Designing a minibinder for a protein arginine phosphatase

The binder covers a surface made largely of loops, bordered by short stretches of helix, on the low molecular weight protein arginine phosphatase of a Syntrophomonadaceae bacterium. It is a 90-residue minibinder that meets this surface with its second and third helices.

Target sequence: MKKIVFICTGNTCRSPMAKGIMDNILREKYPLLKEQIEIETAGLMVFNGAPASAGAIRVMEEVGVDLLTHEAQMVSQEMLDSAEWILAMTKGHKDYLSEQFHQPQGLYTLYELVGEEKDILDPFGGEEEIYRECREELEGVIIRIIDVLNAEIK

Starting binder: MSKVEKLIEKVQELQKEQEKFLEKVKDVKLTLKDKLMIESIRESLDGYLNALLINQSQEEADKYKGKIEEFFKIKAEREEIIKKKLEEQQ

All structures and outcomes here come from computation, and none from experiment. Each round mutates the incumbent, the best binder so far, and is judged against it.

Problem: Where does the variant with S40→I and R42→H land relative to the starting design?

Solution: Far below it in predicted binding. Binder S40, on the second helix, hydrogen-bonds to the backbone of target M45 and touches target F47, while binder R42 lies against target F124. The variant cannot be placed reliably, so its contacts are unknown. Isoleucine cannot supply serine's hydrogen bond, but either mutation could be responsible.

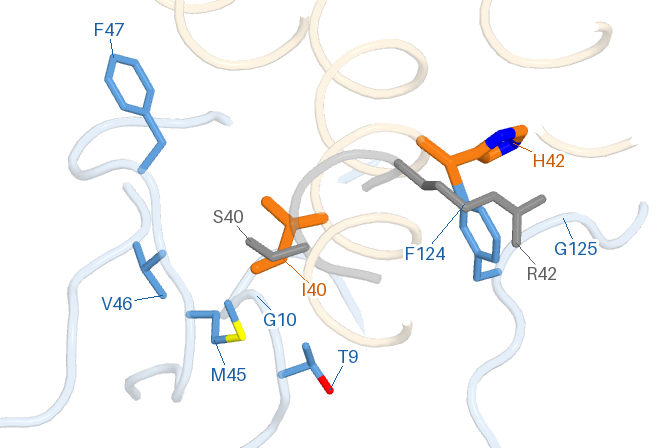
S40→I and R42→H near target M45, F47 and F124, with old side chains gray, new ones orange and target residues blue. The close-ups each come from a single predicted structure, whose polar contacts are dashed; only those that persist from model to model count as bonds in the text.

Problem: Do L36→W and E60→M leave the binder's affinity intact?

Solution: Predicted affinity actually rises sharply, and both mutations carry forward. On the second helix, L36 touches target T9, L44 and Y96. Tryptophan keeps these and also reaches target M45, G92 and H93, although binder L32 leaves Y96. Position 60, on the third helix, has no lasting contact either way. The broad ring covering more surface is the likely cause, though it is not tested alone.

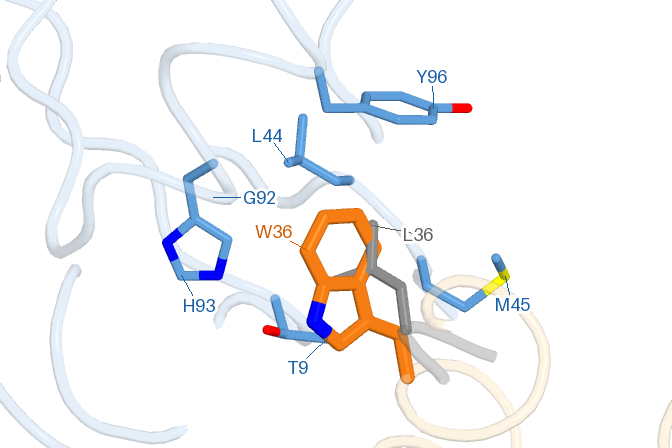
L36→W among target T9, L44, M45, G92, H93 and Y96.

Problem: What does F71→L do to the strength of the complex?

Solution: It strengthens the modelled complex and joins the incumbent. Both side chains reach from the third helix to target F47, and binder K67 gains a hydrogen bond to the backbone of target N48. The smaller leucine may fit more comfortably against the target's ring.

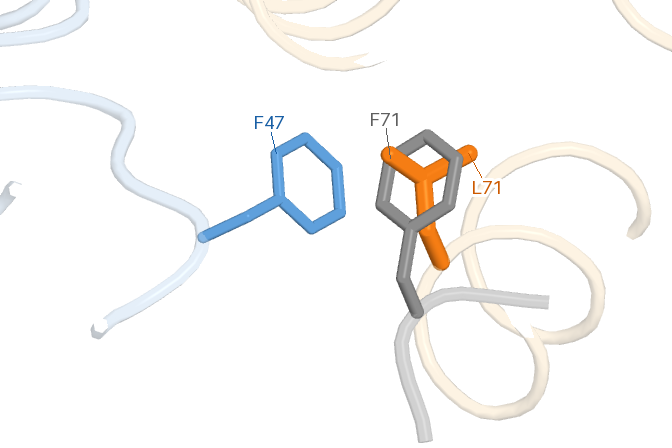
F71→L beside target F47.

Problem: Where do S44→D and D46→N place the design relative to the incumbent?

Solution: On par in the prediction, so neither is adopted. In the second helix, position 44 trades target F47 for A50. Asparagine at 46 preserves aspartate's hydrogen bond to the backbone of target A54 and its contact with target F124, suggesting that the charge is dispensable. Hydrogen bonds around target N48 also rearrange.

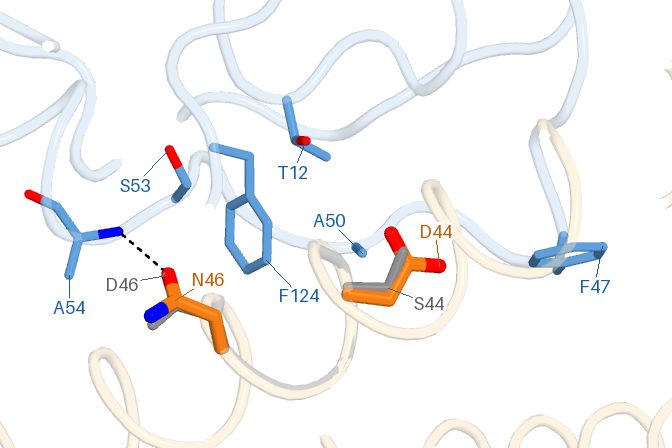
S44→D and D46→N near target F47, A50, A54 and F124.

Problem: Does affinity hold with W36→Y and I74→F?

Solution: No, computed affinity drops, and the incumbent stays. Tyrosine reaches the same target residues as tryptophan, with hydrogen bonds to the backbone of G92 and H93. Position 74, on the third helix, still touches target F47, but binder M37 no longer does. The smaller ring at 36 or crowding at 74 could outweigh the new bonds.

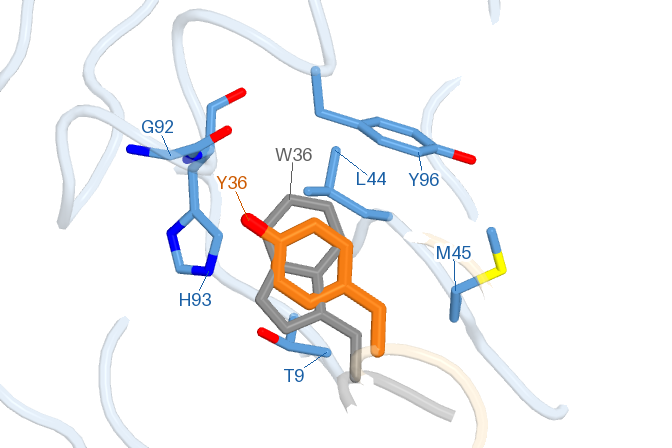
W36→Y among target T9, L44, M45, G92, H93 and Y96.

Problem: What do E39→K and Y48→F do to the strength of the complex?

Solution: Nothing notable is predicted, and both are set aside. On the second helix, E39 hydrogen-bonds to target T9 but sits near the negative target D122. Lysine forms a salt bridge with D122, yet loses that bond and approaches the positive target R14, so the effects may cancel. Phenylalanine at 48 retains tyrosine's contacts with target A50 and P51.

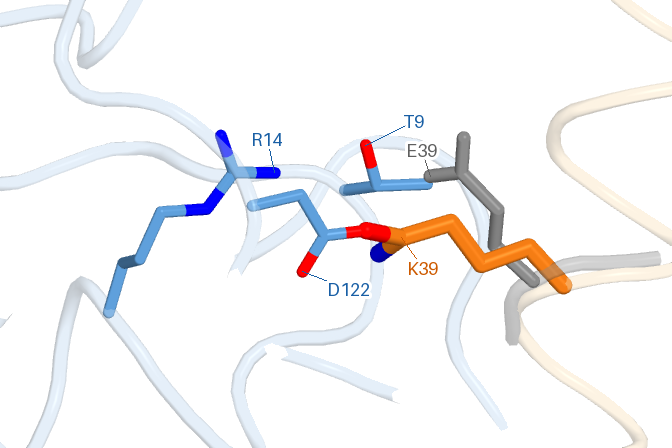
E39→K near target T9, R14 and D122.

Problem: Where does the variant with K33→Y and S44→I land?

Solution: Far below the incumbent in predicted binding, so it is discarded. Along the second helix, K33 rests against target M45 and S44 against target F47. No trustworthy arrangement emerges for the variant. A branched isoleucine may not fit where serine does, but the tyrosine could also be at fault.

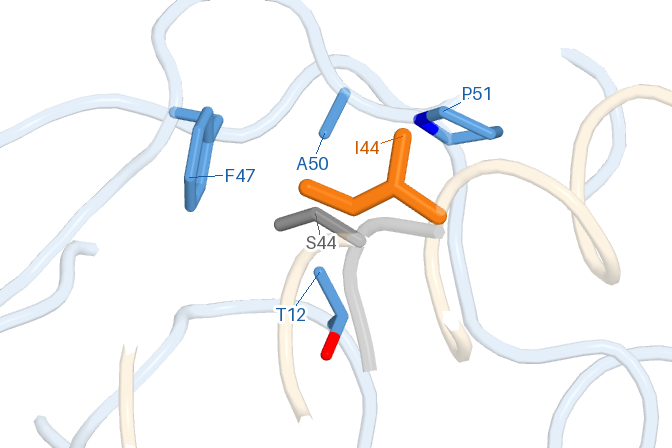
S44→I near target T12, F47, A50 and P51.

Problem: Does Y48→V leave affinity intact?

Solution: No, predicted affinity falls, and tyrosine stays. Its ring spans target A50 and P51, whereas valine reaches only P51. Binder M37 and S40 also lose target F47, and S40 loses its hydrogen bond to target M45. An aromatic ring here seems to help seat the second helix.

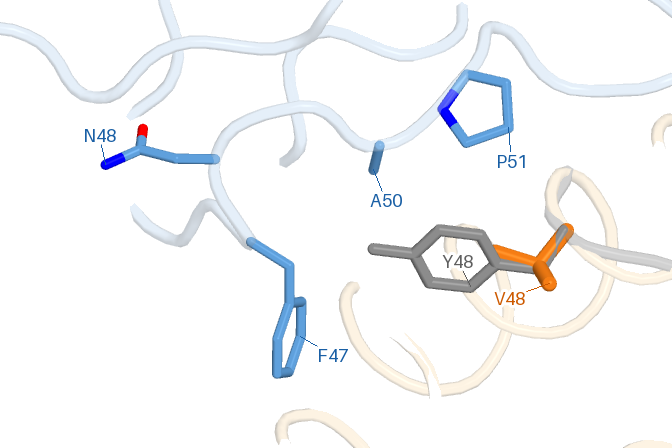
Y48→V near target F47, A50 and P51.

Problem: How do I54→R and R78→F affect the strength of the complex?

Solution: They strengthen it in the model, and both enter the incumbent. I54, on the second helix, only grazes target L68. Arginine lies against L68 and forms a salt bridge with target E61. Position 78, on the third helix, makes no persistent contact before or after. The charge pair is the likelier explanation, though the mutations are not separated. Binder K67 loses its bond to target N48, so that bond appears optional.

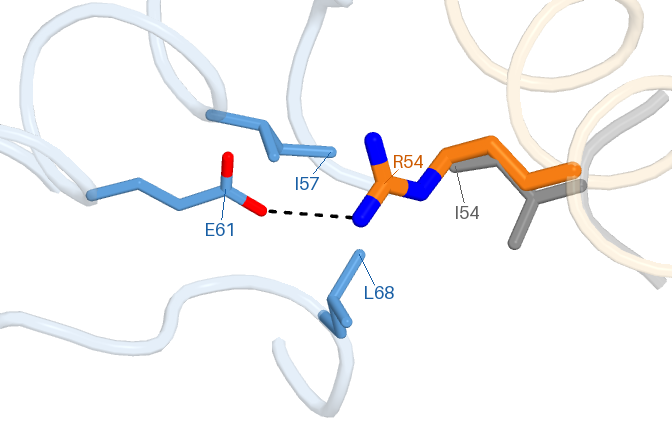
I54→R near target I57, E61 and L68.

Problem: Where does A51→V stand against the incumbent?

Solution: Level with it in computed binding, so alanine remains. This second-helix alanine just brushes target P51, and valine makes fuller contact. The added nonpolar surface apparently contributes little.

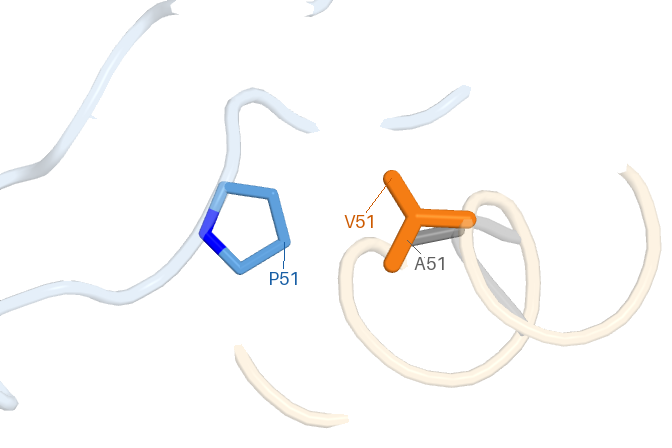
A51→V beside target P51.

Problem: Is affinity preserved with S44→W and A51→I?

Solution: No, predicted affinity falls steeply, and the pair is rejected. Where serine touches target F47, tryptophan also meets M45, V46 and A50, and isoleucine at 51 settles against target P51. However, binder S40 loses its hydrogen bond to target M45, binder M37 leaves target F47, and binder K33 leaves target Y96. The bulk probably displaces the helix, so new contacts come at the expense of established ones.

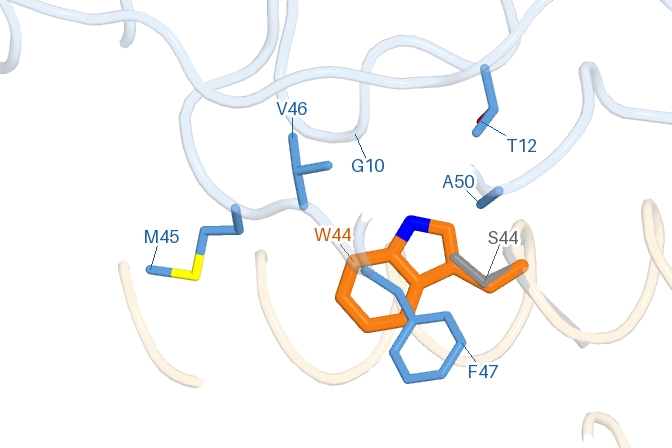
S44→W near target M45, V46, F47 and A50.

Problem: What does Y64→Q do to the strength of the complex?

Solution: It weakens the modelled complex and is not kept. Tyrosine reaches from the third helix to target P51, while glutamine finds no stable partner. Aromatic rings stack well on proline, and losing that pairing plausibly explains the decline.

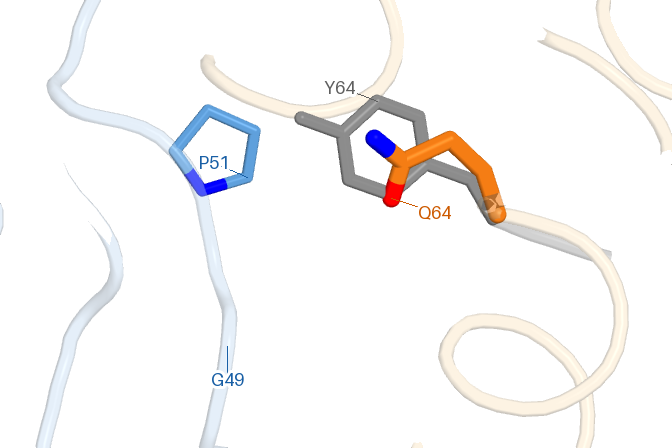
Y64→Q near target G49 and P51.

Problem: Where do R42→I and I74→W leave the design?

Solution: Below the incumbent in the prediction, so neither carries forward. Position 42 still touches target F124, and position 74 still touches target F47. However, binder D46 loses F124 and binder S44 loses F47. Either mutation may disturb the fit around these rings.

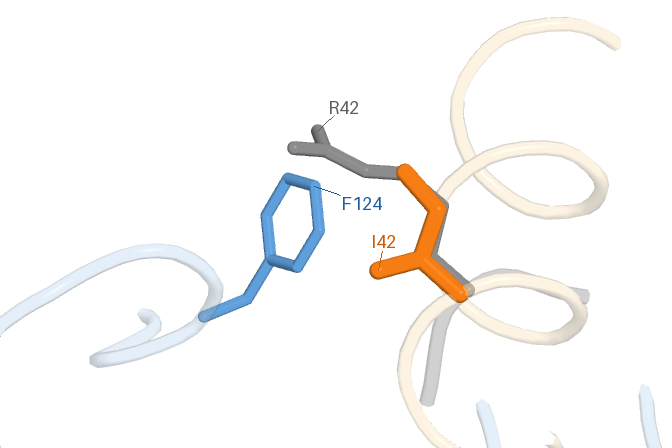
R42→I beside target F124.

Problem: Do W36→T and L71→V leave affinity intact?

Solution: No, expected affinity drops sharply, and the incumbent holds. The variant's placement is too uncertain to give contacts. Threonine is probably too short to span tryptophan's patch from target T9 to Y96, and valine may fall short of target F47, but their shares are unknown.

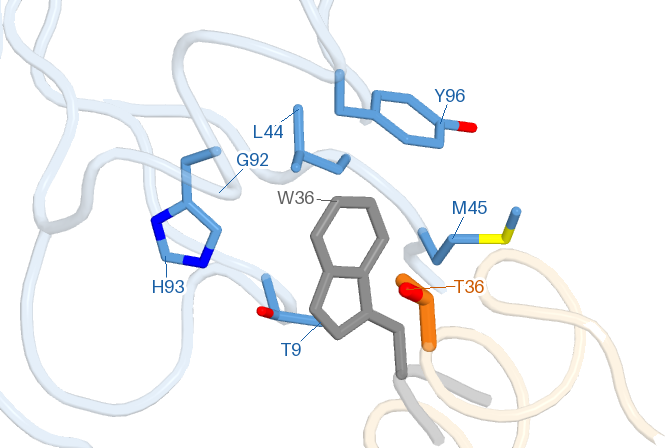
W36→T near target T9, L44, M45, G92, H93 and Y96.

Problem: What do W36→M and Y64→V do to the strength of the complex?

Solution: They weaken it in the prediction and are dropped. Methionine keeps target T9, L44, M45 and Y96 but misses G92 and H93. Valine at 64, like glutamine, loses target P51. Both replace a ring with a side chain that covers less surface, and either could account for the loss.

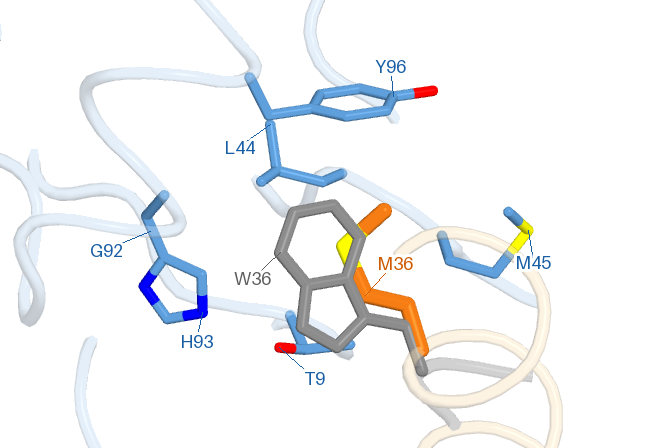
W36→M among target T9, L44, M45, G92, H93 and Y96.

The best design overall carries L36→W, E60→M, F71→L, I54→R and R78→F. It is predicted to bind far better than the start, with a confidently modelled interface.

Final binder: MSKVEKLIEKVQELQKEQEKFLEKVKDVKLTLKDKWMIESIRESLDGYLNALLRNQSQEMADKYKGKIEELFKIKAEFEEIIKKKLEEQQ

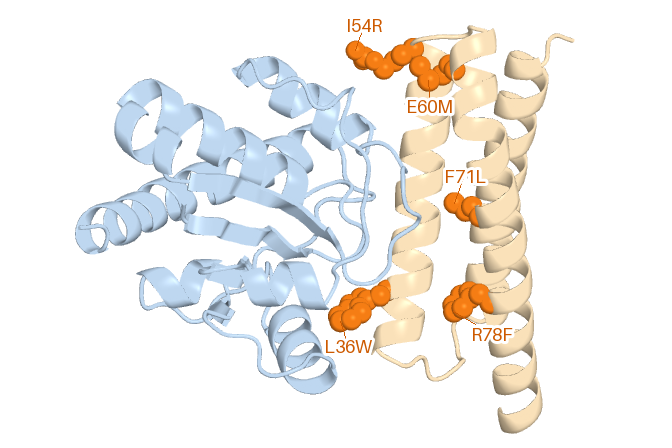
The final complex, with the target pale blue, the binder pale orange and side chains that differ from the start as orange spheres.

The predictions favor tryptophan at binder position 36, covering the target patch from T9 and L44 to H93 and Y96. Around target F47, they favor moderate hydrophobic side chains, namely binder M37, I41, L71 and I74, alongside small residues at 40 and 44, with S40 bonding to the backbone of target M45. Aromatic rings at binder 48 and 64 suit target P51, and arginine at 54 complements target E61. Binder R42, E43 and D46 border target F124, with E43 bonding to target T12 and D46 to the backbone of target A54.

The same predictions argue against removing the rings at 48 and 64. Less certainly, because the evidence comes from paired mutations, they discourage shrinking 36, placing bulky hydrophobic residues at 40 or 44, and enlarging 74. An added contact or salt bridge does not guarantee better predicted binding, particularly when it costs an existing one.